The target is a PaaI family thioesterase from Intestinimonas, or possibly one domain of it.

Target sequence: MDSCSKPIPIPEGLLLCHDPFALYNHIKITALFDDGSATGELTIRPDSLNPYGIVHGGCLTTLADTVGGWGVYAATKRPCVTASYTLNFLRPAKGNCDQKIFCRAVPEKIGNKLCVYRLIITNESGTELSTGLFTFFLVETPISNPVSIPSEHA

Starting nanobody, numbered sequentially along the chain: QVQLVESGGGSAQPGGSLRLSCAVSGSLSRLQAVGWFRQAPGKQRELVARIIRLTLITNYADSVKGRFTISRDNGWNTVYLQSNSLKPEDSAVYYCNVIFPGPGDGDVIHYWGQGTQVTVSS

Backbone model:
């Protein structure tokens, strides 16, 4: 019960590493672990905000989706697409530019075709801002020299 | 209530190492974060390193990245700061810190240890 997950390298040069929408939303992956969990962060910018100066729910959703997908990679080394999700916004994420929003993806189930992940979003003080569940479908790719199959969802 | 007791401070030569420990007692069910701050004479207290409980994300001050490592045991009862490649600029009183929810929605409360002195000879 006391074993800790071990960090694994974040790969370079894979197509998965060049996620234009994550970059557009100022998201980066900060760690991957051998238990299939992952962490990431979003840096708040003016284009992250809704009209009331709060971080847009869509940005938080993109953060969760990105970190969750990397969790699936950590667990399976396979590409995935998002099948469904729920995300509850428990507290507003104040729109203080240059501050960070943190996300952790924790596997609930790693199956042969489906992975289910719990997503947790906090501010820099550890206050829980959002939580939810994401379901990912694993995609089949050829073994010899795989090129990641792009997500079919937009 | 929550009590924090630091240990492991002392003197080091430049390039040396020290490991700071913080024993955290009391109810930890609502713990949000653990961390280390430091304060040099004439300067404001600054964050050195922090772990967020829910996300497990660690943050470091730019001045200590690659040299210092924050860690904790599984129960969050002990927080460590492994301080390597020490420089005279690292001389300060180091404080253990924990963050809990405050009385208002979204508010936080900080608890502090008494501090432990780290002195790196010049």

All structures and outcomes here are computed rather than measured, with each effect coming from a comparison of predicted interfaces.

The first round combines R50Q and L54I in the binder's CDR2, and the pair is predicted to be very harmful. In the starting design, which is the initial reference, R50 hydrogen-bonds to the backbone of target E124, while L54 rests against target I120, T122 and E128. The variant cannot be placed reliably, so either a shorter reach at 50 or altered branching at 54 could be responsible.

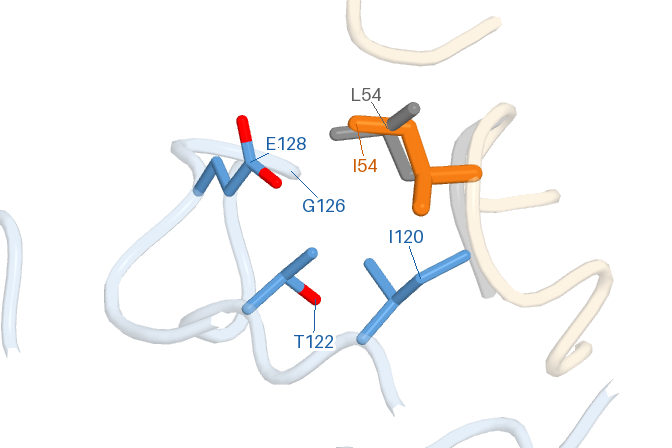
L54I overlaid on the reference pose near target I120, T122 and E128, with the old side chain gray, the new one orange and target residues blue. In every panel, a dashed line is a polar contact in that particular model; the text goes by what most predictions agree on, which may be fewer bonds.

R53T with I57E is strongly disfavored by the calculation and yields no dependable pose. Binder R53 has no steady partner, but I57 lies against target T39 and F102. A glutamate there may bring an unwelcome negative charge close to target E41, although its effect is not isolated.

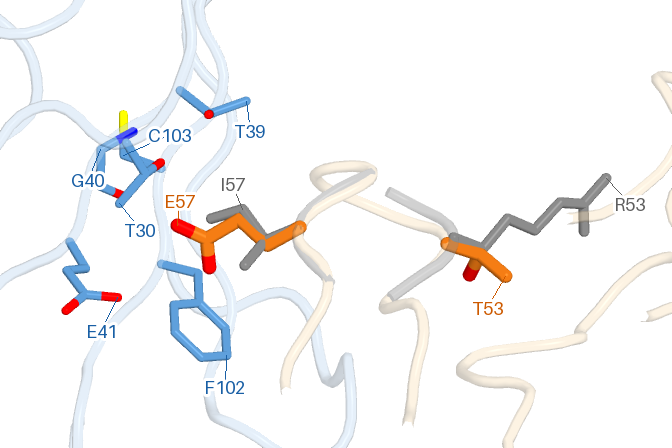
R53T and I57E overlaid on the reference pose, with target T39, E41 and F102.

The next round pairs T55V with I57Y and is predicted to be harmless, but no improvement. Binder T55 touches target F102, C103, R104 and T122; valine trades F102 for I120. The tyrosine keeps F102, exchanges target T39 for T30 and hydrogen-bonds to E41. The contacts shift without a net gain, and the reference stays.

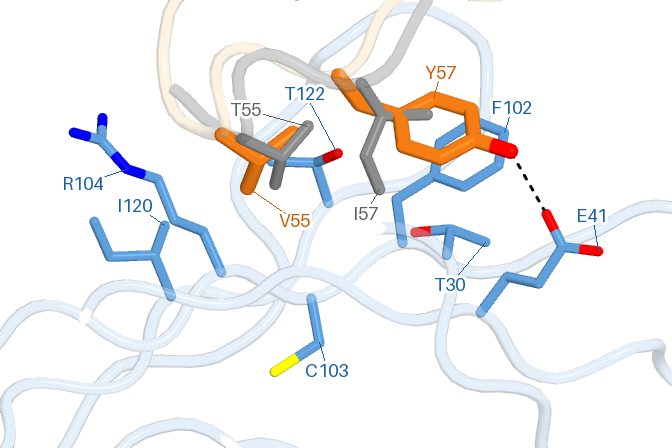
T55V and I57Y among target T30, E41, F102, R104 and I120.

T55P alone is expected to give a much weaker binder, with no convincing placement. Proline lacks a backbone NH and restricts the chain, which may distort CDR2 where it meets the target strand spanning F102 to R104.

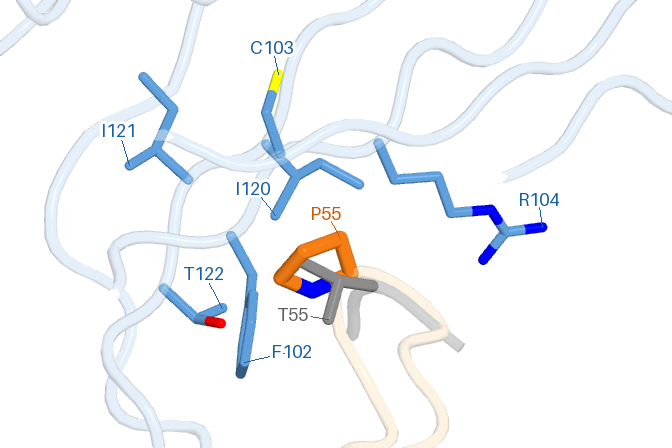
T55P overlaid on the reference pose beside target F102, C103, R104 and T122.

Combining T55V with I57R is disfavored. The arginine forms a salt bridge with target E41 but also approaches the positive K100, and binder R50 loses its hydrogen bond to target E124. Since T55V is tolerated alongside tyrosine, arginine is the likely liability, with repulsion perhaps offsetting its salt bridge.

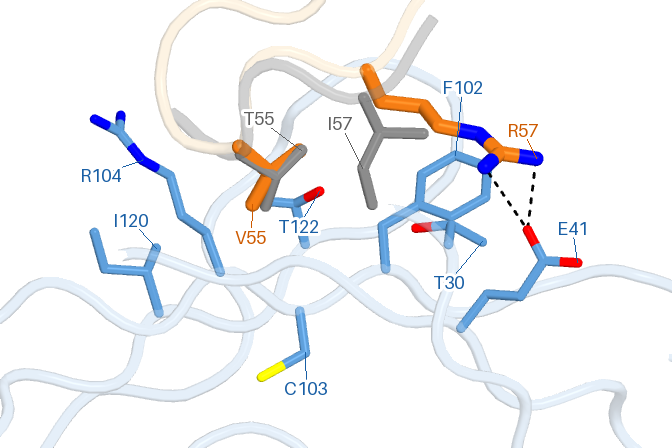
T55V and I57R with target E41, F102, R104 and I120.

In CDR1, Q32Y is predicted to be severely harmful. Binder Q32 hydrogen-bonds to the backbone of target S125 and to T127, and lies against G126. The variant has no reliable pose, suggesting that a bulky ring cannot reproduce the amide's fit against this loop.

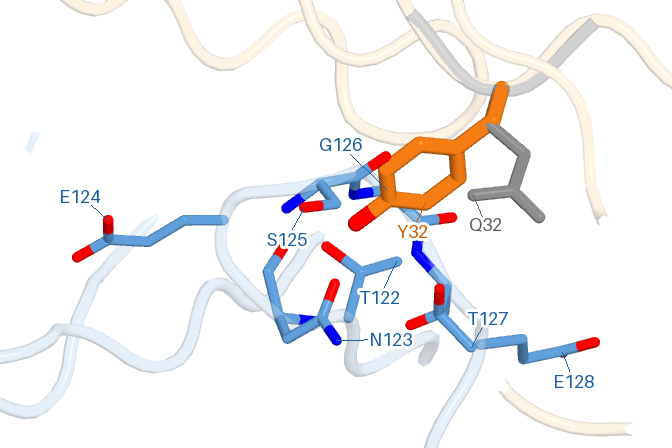
Q32Y overlaid on the reference pose at target S125, G126 and T127.

The variant carrying L54R and L56D is expected to be a stronger binder, and it becomes the reference. Like the leucine, R54 leans on target I120, but it turns the contact with E128 into a salt bridge, despite the nearby positive R118. Position 56 goes from resting on target R104 to only grazing it and M1. Binder T55 also gains a backbone hydrogen bond to R104, though it loses target C103 and T122. The salt bridge is a plausible source of the gain, but the substitutions are not tested separately.

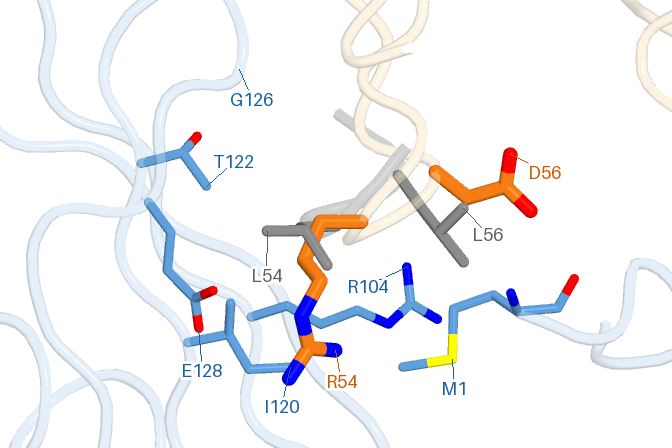
L54R and L56D with target M1, R104, I120 and E128.

R54L together with I57R is heavily disfavored, and no trustworthy pose emerges. The reversion removes the charge that pairs with target E128, while arginine replaces an isoleucine nestled against target T39, F102 and C103. Both may contribute, in keeping with the earlier rounds.

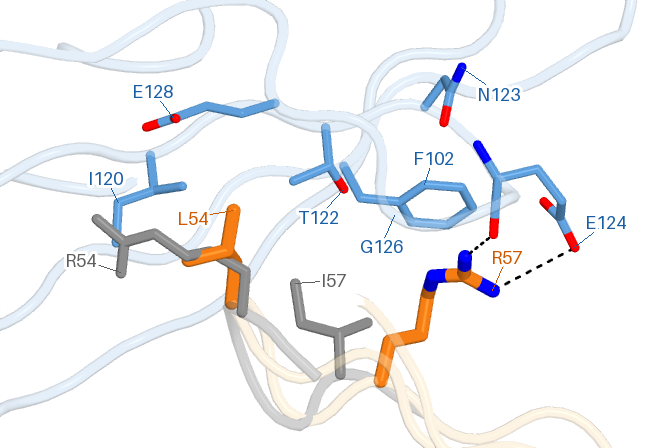
R54L and I57R with target F102, I120, T122 and E128.

A round with Q32D and the CDR3 substitution G106I is predicted to be very harmful, leaving the placement uncertain. Aspartate is shorter than glutamine and lacks its donor group, so the hydrogen bonds to the target's S125–T127 loop may be lost. Binder G106 only brushes target R91 and T127, but isoleucine could crowd that spot or stiffen CDR3.

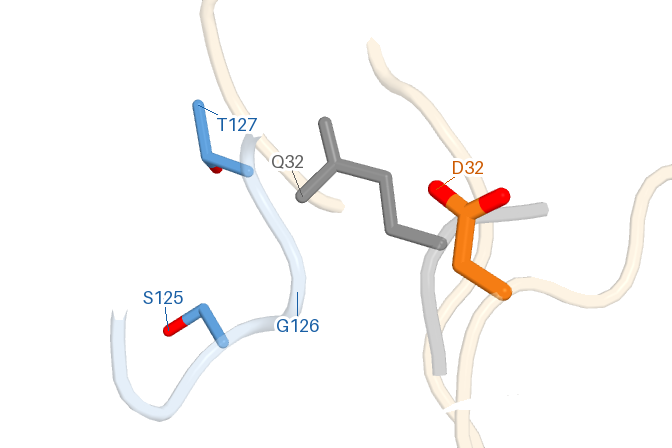
Q32D beside target S125, G126 and T127.

T55I with T58P is favored, and both enter the reference. Binder T55 had been touching target R104 and I120; isoleucine leaves I120 and spreads across T39, F102, C103, R104 and T122, keeping the backbone hydrogen bond. Binder I57 meanwhile moves from target F102 and C103 toward A31 and F33. Fuller nonpolar packing may explain the gain. Position 58 has no steady contact before or after, though proline could help by shaping the loop.

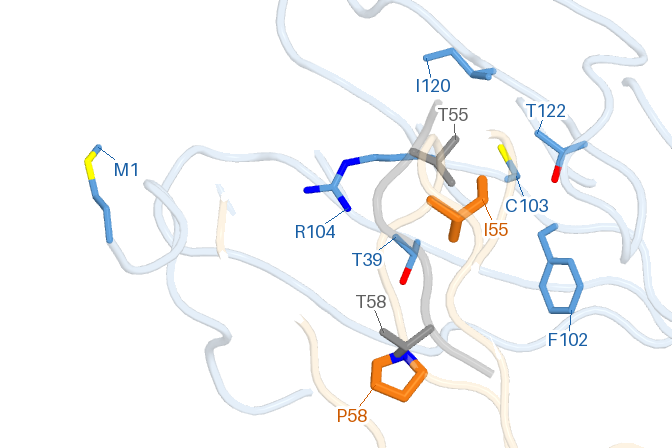
T55I and T58P with target T39, F102, C103, R104 and T122.

R50D plus I99V is expected to make a far weaker binder, and the complex cannot be modelled with confidence. Aspartate replaces the hydrogen-bond donor facing target E124 with a like charge, while valine shortens a CDR3 side chain that rests on target S125. Charge reversal seems the more drastic change, but neither is isolated.

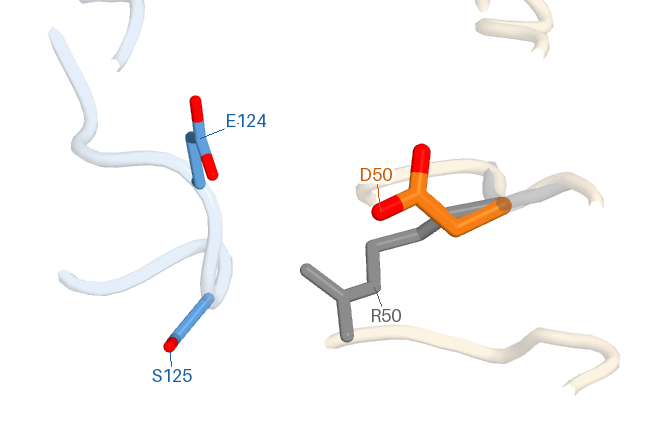
R50D overlaid on the reference pose near target E124 and S125.

The single substitution I52M is strongly disfavored. Binder I52 sits against target F102, E124 and G126, whereas the methionine variant finds no reliable pose. Both residues are hydrophobic, so the compact, branched shape of isoleucine probably matters.

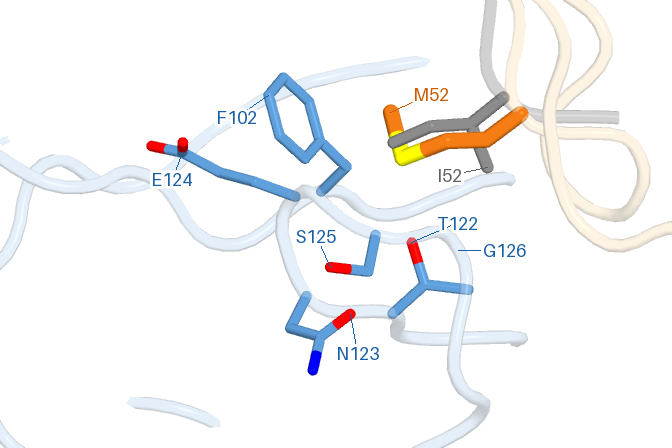
I52M among target F102, T122, E124 and G126.

N59D is predicted to be helpful and is carried forward. Aspartate preserves the asparagine's contact with target F102 and adds a salt bridge to K100, which apparently outweighs its proximity to the negative E41. Binder R50 also switches from a backbone hydrogen bond to a salt bridge with target E124.

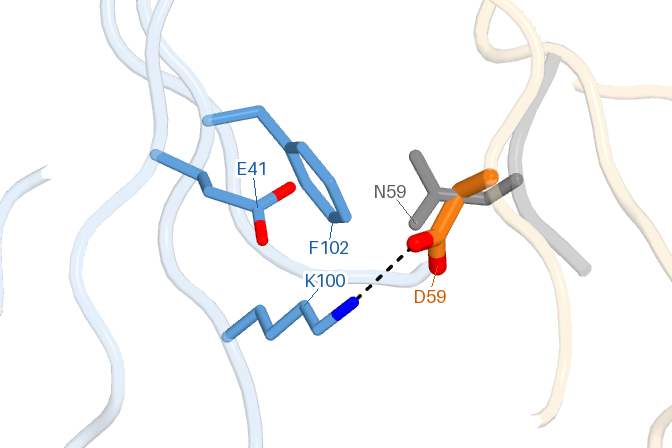
N59D with target E41, K100 and F102.

Pairing R50E with D59Y is predicted to be highly harmful, with no credible pose. The substitutions remove the charges that pair with target E124 and K100, and glutamate would probably repel E124. Their separate costs are unknown.

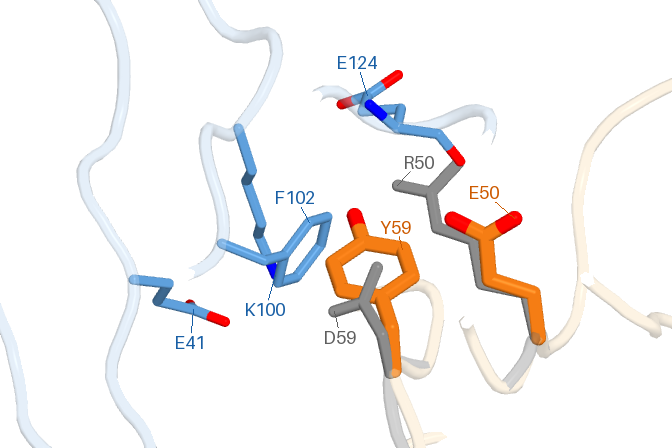
R50E and D59Y overlaid on the reference pose, with target K100, F102 and E124.

I57Y, now on its own, is favored and joins the reference. Isoleucine touches target A31, F33 and T39; tyrosine gives up F33 but lies against T30 and hydrogen-bonds to its backbone. With T55V in the starting design, this tyrosine bonded to target E41 and brought no net gain, so its value seems to depend on its neighbors.

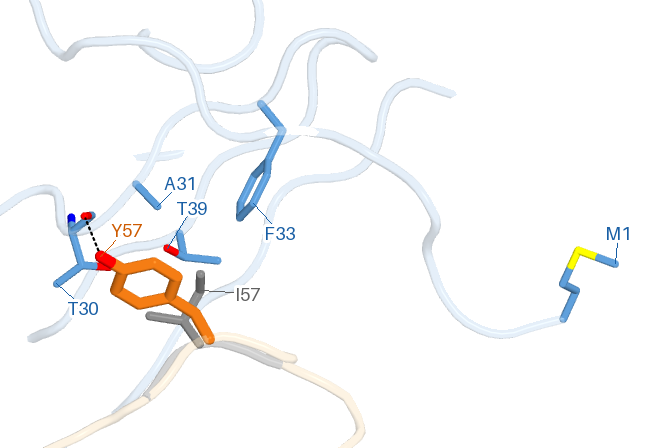
I57Y with target T30, A31, F33 and T39.

The best design carries L54R, T55I, L56D, I57Y, T58P and N59D, all in CDR2. It has a confidently modelled interface and is expected to be a much stronger binder than the start.

Its sequence is: QVQLVESGGGSAQPGGSLRLSCAVSGSLSRLQAVGWFRQAPGKQRELVARIIRRIDYPDYADSVKGRFTISRDNGWNTVYLQSNSLKPEDSAVYYCNVIFPGPGDGDVIHYWGQGTQVTVSS

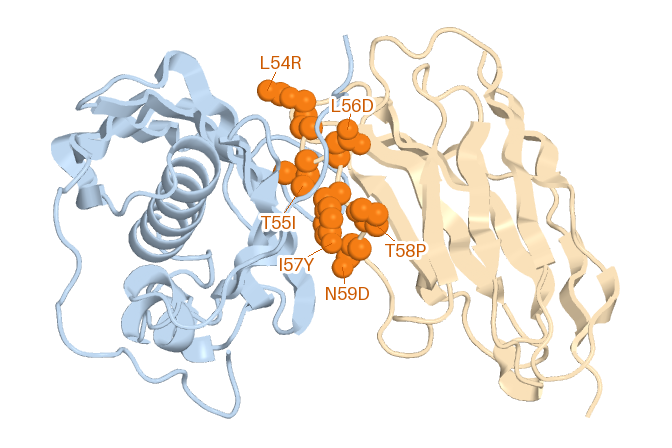
The whole final complex, with the target pale blue, the binder pale orange and side chains that differ from the start as orange spheres.

Against this target, the predictions favor a CDR2 that covers the strands around target F102 and T122 with well-fitting nonpolar side chains. That means isoleucine at binder positions 52 and 55 and, in this setting, tyrosine at 57 reaching the backbone of target T30. Complementary charges surround this core: binder R50 with target E124, R54 with E128, and D59 with K100. Binder Q32 supplies hydrogen bonds to the target's S125–T127 loop, supported by I99 against S125, while the binder's D105, never varied, pairs with target R91. Binder D56 and P58 make little or no contact, and their individual value is unresolved.

The predictions argue most directly against tyrosine at 32, methionine at 52 and proline at 55. On the weaker evidence of paired substitutions, they also discourage aspartate at 32, either charge at 57 and replacing R50, especially with an acidic residue.